Designing a nanobody against a DUF3168 domain protein

The target is a DUF3168 domain-containing protein from Pseudonocardiaceae.

Target sequence: MRTVSEAAQQIETALKTVDKLRLYQLDDDDIDPPGLVLGPPQLTWDGYGPAPTTATFLVFLVVAVDERALERLWQFVGPVAAALDTVQDAVVQSADPGAYPAGSQNLPCYSLSVEVSL

Starting nanobody, numbered sequentially along the chain: QVQLVESGGGLVQTGGSLRLSCAASGRTGSIYATGWFRQAPGKEREFVSSISLDGSIIFYANSVKGRFTISRDNAKNTVYLQMNSLKAEDTAVYYCAATTKPSFFILLRGLYDYWGQGTQVTVSS

Folding the sequences together gives this model.
Amino acid sequence: MRTVSEAAQQIETALKTVDKLRLYQLDDDDIDPPGLVLGPPQLTWDGYGPAPTTATFLVFLVVAVDERALERLWQFVGPVAAALDTVQDAVVQSADPGAYPAGSQNLPCYSLSVEVSL
Amino acid sequence: QVQLVESGGGLVQTGGSLRLSCAASGRTGSIYATGWFRQAPGKEREFVSSISLDGSIIFYANSVKGRFTISRDNAKNTVYLQMNSLKAEDTAVYYCAATTKPSFFILLRGLYDYWGQGTQVTVSS
Repeated sequence: MRTVSEAAQQIETALKTVDKLRLYQLDDDDIDPPGLVLGPPQLTWDGYGPAPTTATFLVFLVVAVDERALERLWQFVGPVAAALDTVQDAVVQSADPGAYPAGSQNLPCYSLSVEVSL
Repeated sequence: QVQLVESGGGLVQTGGSLRLSCAASGRTGSIYATGWFRQAPGKEREFVSSISLDGSIIFYANSVKGRFTISRDNAKNTVYLQMNSLKAEDTAVYYCAATTKPSFFILLRGLYDYWGQGTQVTVSS
């Protein structure tokens, strides 16, 4: 059994092992792609008690705006998912294409959904 | 069934500004996104900027970020590219393009099926 904070820290630690991808905070405006951003989790309760039982995190993989953006995303999505798979009782549920807001523009991204049992 | 006409090109000194317009006609209700591309002599056409119809997705090439601004006026079916702090490297024919295909990746040249004729931008010292 772990807290939401402990799960977030374990995910951050795993993400920091991915070569060539710097981990940013959600409120960072100065992202130098490629990089990773860890979003806050959705929390769910599927039992009795005050503590949540599941946290579903969003991990944003962002790349530079150029013609090879999709190639770069596909290059990195596997390694990111593999790093997340090392976290105890964590399951990568999906990776969805998207456009990550970064100041006055967007960055091409995949949003990985990671479900963690707490 | 979508026609695009660029305007606003011309000669300008380094550090100057220009505003390009891309006026759309025909089946404009089918447009999902509009993009600007440019081609300098002897170079391949390259991405500059793009905007989705509702304005929720905007991309800038790294070489123009902070200097160029894309915007839209839906009442006029027109997309603008405001170009500030122009450099000699910005000299090119600028092309407007449109796609009817929904996608998050409106930076990709292959997405665009409709193209304008181009407008020349020349930046001199």

All structures and effects on binding here are computed, not measured.

Problem: Is the binder change F59→Y/F105→K a predicted upgrade?

Solution: No, a large downgrade. In the parent, the best design so far, F59 in CDR2 lies against target V65, N106, L107 and P108, while F105 in CDR3 meets target L70, L73, P97 and P108. The variant cannot be placed reliably. Adding polarity to these largely nonpolar contacts may be costly, but the round cannot separate the changes.

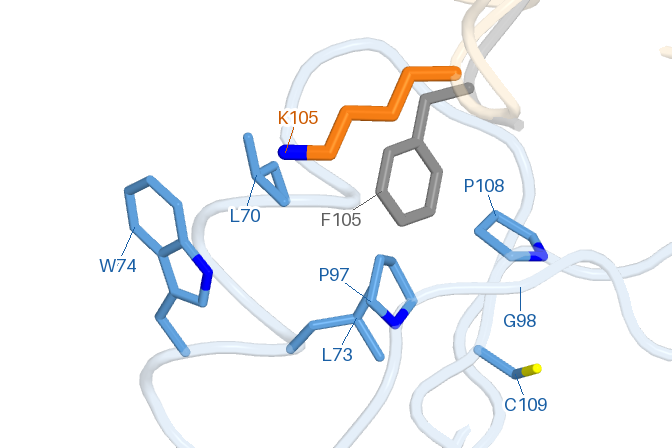
F105→K, overlaid on the parent's pose near target L70, L73 and P97, with the old side chain gray, the new one orange and target residues blue. Throughout, dashed lines are the polar contacts of just the one model drawn; the text goes by what most predictions agree on, which may be fewer bonds.

Problem: Does L107→P in CDR3 strengthen the binder's predicted hold?

Solution: No, it gets much weaker. The leucine rests on target V65, D66 and P108, whereas proline yields no dependable complex. Proline has less reach and restricts the backbone, and either could unsettle the loop.

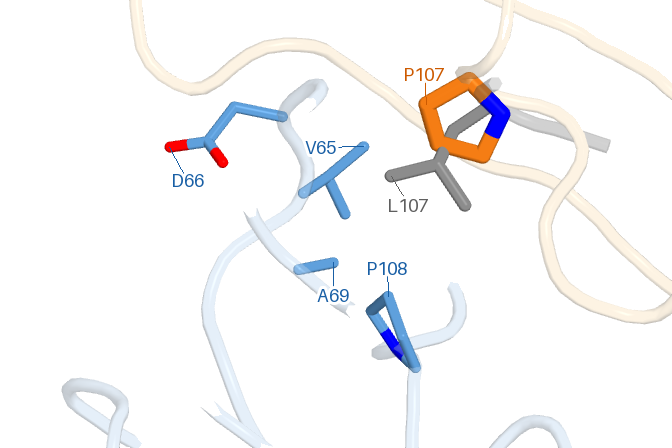
L107→P beside target V65, D66, A69 and P108.

Problem: Is complex formation predicted to be favoured or disfavoured by L107→F?

Solution: Neither, so the parent stays. The ring keeps the leucine's contacts and also reaches target A69. There seems to be room for a larger hydrophobic group, with no evident reward here.

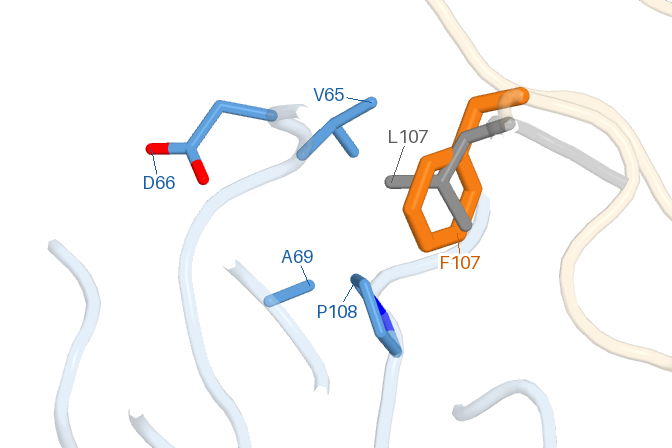
L107→F beside target V65, D66, A69 and P108.

Problem: Does S56→N in CDR2 leave predicted binding intact?

Solution: Yes, essentially untouched, and serine is retained. Both side chains only graze target N106, which probably leaves little to gain or lose.

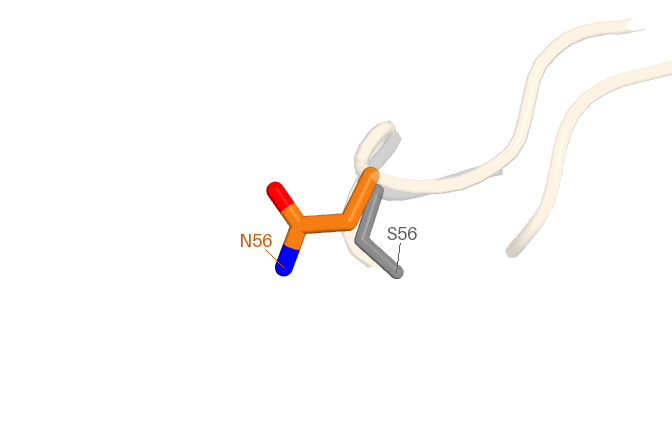
S56→N, with no target residue close enough to be drawn.

Problem: Does F59→M/L107→F reduce the binder's predicted hold?

Solution: No, the hold becomes firmer, and this is the new parent. Binder M59 keeps target V65, N106 and P108 but lets go of target L107. Binder F107 meets target V65, A69 and P108. Since L107→F alone is neutral, the gain probably comes from the flexible methionine, by itself or fitting alongside the new ring.

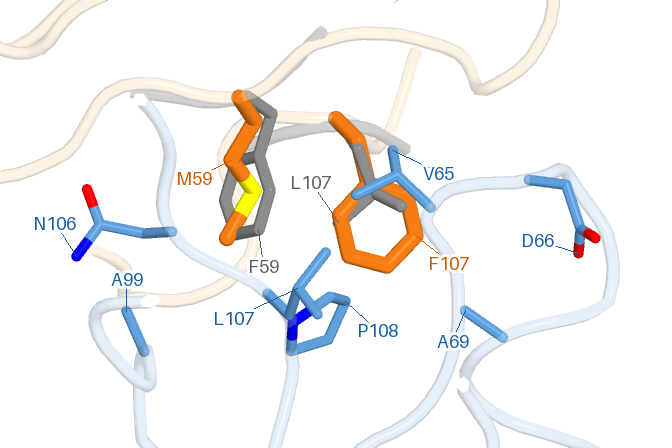
F59→M/L107→F among target V65, A69, N106 and P108.

Problem: Is M59→I a gain, a loss or neutral for predicted binding?

Solution: A large loss. Methionine's fit against target V65, N106 and P108 gives way to an uncertain placement. Isoleucine is also hydrophobic, so shape is the likely issue: it is shorter and branches next to the backbone, unlike methionine or phenylalanine.

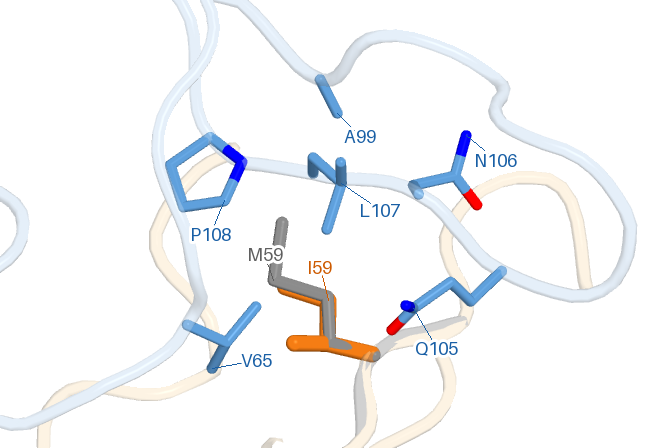
M59→I, overlaid on the parent's pose near target V65, N106 and P108.

Problem: Is M59→R a predicted upgrade?

Solution: No, a steep downgrade, again without a reliable complex. Arginine has length and flexibility, but it brings a charge toward nonpolar target V65 and P108, where shedding water would probably go unrepaid.

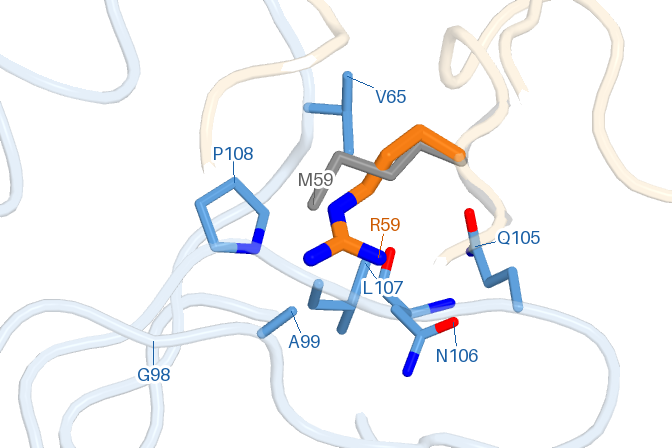
M59→R, overlaid on the parent's pose near target V65, A99 and P108.

Problem: Does F105→I strengthen the binder's predicted hold?

Solution: No, it weakens greatly. Isoleucine keeps target L70 but loses L73, P97 and P108, and neighbouring binder F104 loses target A99. A broad ring apparently bridges the target's helix and strands in a way this smaller side chain cannot.

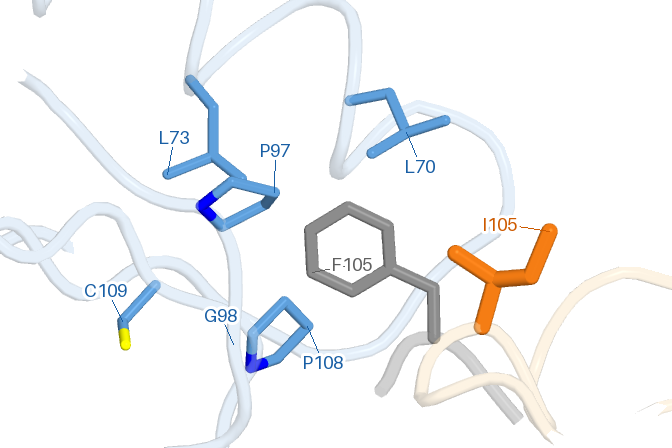
F105→I among target L70, L73, P97 and P108.

Problem: Is complex formation predicted to be favoured or disfavoured by I57→Y in CDR2?

Solution: Strongly disfavoured. Isoleucine touches target A99 and N106, while tyrosine keeps only A99. A backbone hydrogen bond appears between binder N62 and target V65 but does not compensate. The ring may sit poorly against these strands, though the contacts hardly explain so large a drop.

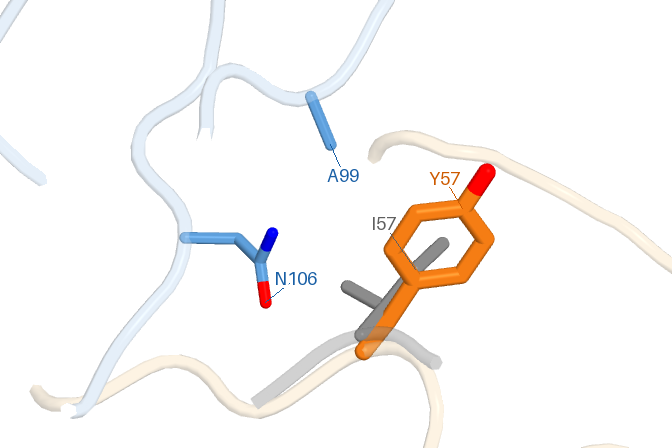
I57→Y beside target A99 and N106.

Problem: Does F104→E in CDR3 leave predicted binding intact?

Solution: Yes, and it improves it, giving a new parent. Glutamate keeps target P97 and G98 and gives up A99, which binder M59 now reaches. The backbone bond from binder N62 to target V65 also forms. No salt bridge appears for the glutamate, so the benefit may come from the binder settling differently once the ring is gone.

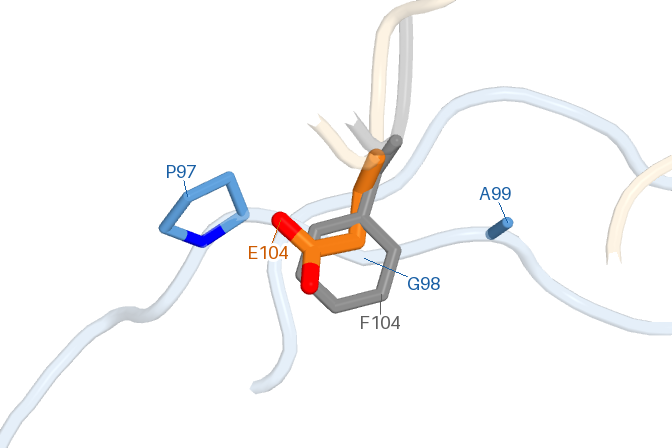
F104→E beside target P97, G98 and A99.

Problem: Does F107→P reduce the binder's predicted hold?

Solution: Yes, the hold is reduced. Proline keeps target V65 and A69 and adds D66, but both it and binder F105 lose target P108. Binder M59 leaves target A99, and the N62 bond disappears. Binder L108 now touches target E67 and binder R109 forms a salt bridge to it, without making up the loss. The loop seems to shift away from the strands.

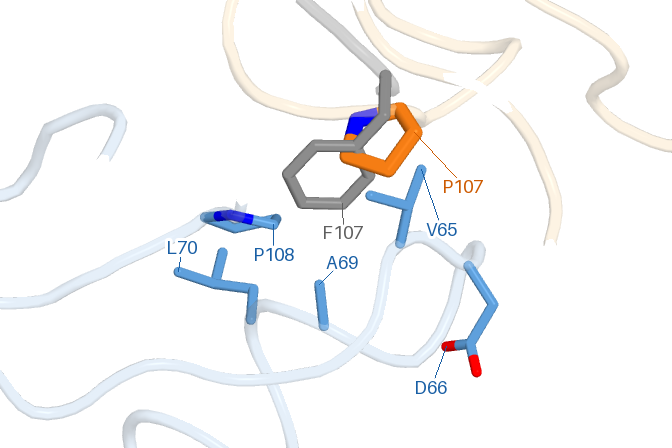
F107→P near target V65, D66, A69 and P108.

Problem: Is E104→L/F105→L a gain, a loss or neutral for predicted binding?

Solution: A heavy loss. Binder L104 keeps target G98 but loses P97, and binder L105 merely brushes target L70, P97 and G98. Framework E44 of the binder also comes near the like-charged target E67. Losing the ring is a plausible cause, given F105→I, but neither change is tested alone.

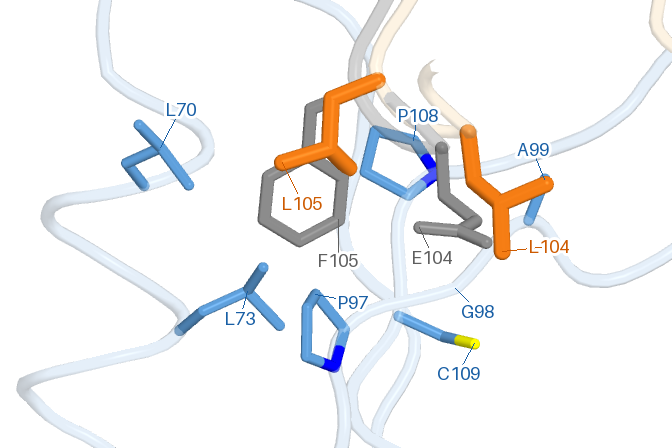
E104→L/F105→L near target L70, L73, P97 and G98.

Problem: Is I57→W/F105→Y a predicted upgrade?

Solution: No, a major downgrade, with no trustworthy complex to inspect. The parent's I57 sits against target A99 and N106, where a ring has already fared badly. Tyrosine at binder 105 may bring a hydroxyl into nonpolar surroundings, but its own effect remains unknown.

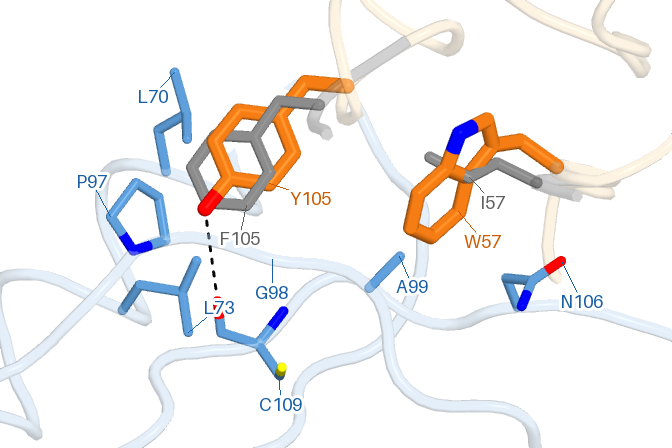
I57→W/F105→Y near target L70, L73, A99 and N106.

Problem: Does S56→D strengthen the binder's predicted hold?

Solution: No, it stays roughly where it was, and the parent stands. Like serine and asparagine, aspartate only skims target N106, so its charge probably remains in water.

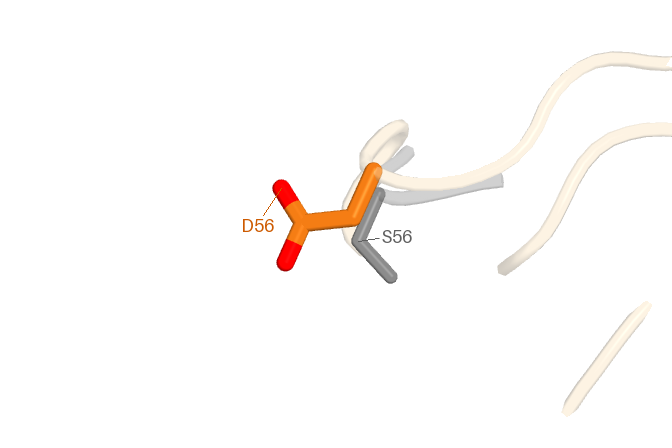
S56→D, with no target residue close enough to be drawn.

Problem: Is complex formation predicted to be favoured or disfavoured by F105→W?

Solution: Favoured, and the change is kept. Tryptophan preserves the contacts with target L70, L73, P97 and P108, extends to Y110, and hydrogen-bonds to the target backbone at G98 and C109. Binder M59 loses target V65, but the larger ring system and its polar anchoring appear to outweigh that.

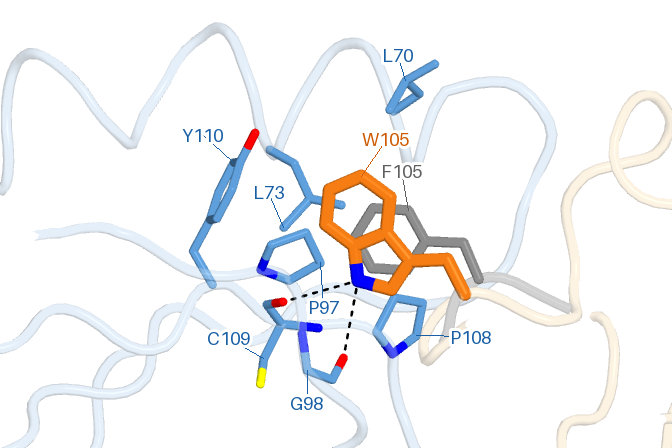
F105→W among target L70, L73, P97, G98, P108, C109 and Y110.

The best design carries F59→M/F104→E/F105→W/L107→F. It has a confidently modelled interface and is predicted to bind far better than the start.

Final sequence: QVQLVESGGGLVQTGGSLRLSCAASGRTGSIYATGWFRQAPGKEREFVSSISLDGSIIMYANSVKGRFTISRDNAKNTVYLQMNSLKAEDTAVYYCAATTKPSEWIFLRGLYDYWGQGTQVTVSS

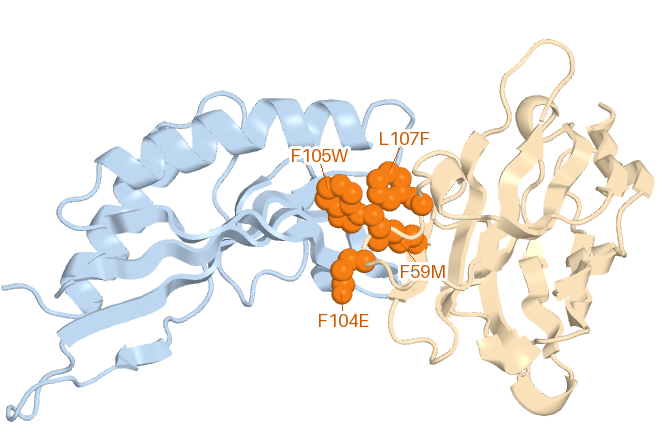
The final complex, with the target pale blue, the binder pale orange and the side chains that differ from the start as orange spheres.

The predictions favour a large aromatic residue at binder 105, with tryptophan the best tried, spanning target L70 and L73 on the helix and P97, P108 and Y110 on the strands. At binder 59 they favour slender, uncharged methionine over target A99, N106 and P108. Binder 107 suits phenylalanine or leucine against target V65 and P108, and binder 57 does better with isoleucine than with a ring. Glutamate is preferred to phenylalanine at binder 104, while binder 56 tolerates the small polar residues tried.

The modelled interface also rests on positions never varied. Binder I58 hydrogen-bonds to target N106, binder Y60 and K65 meet target Q105, and binder F47 and N62 engage target V65.

The predictions argue against a smaller aliphatic side chain at binder 105, isoleucine or arginine at 59, tyrosine at 57 and proline at 107. They suggest that this surface rewards a matching shape more than hydrophobicity alone.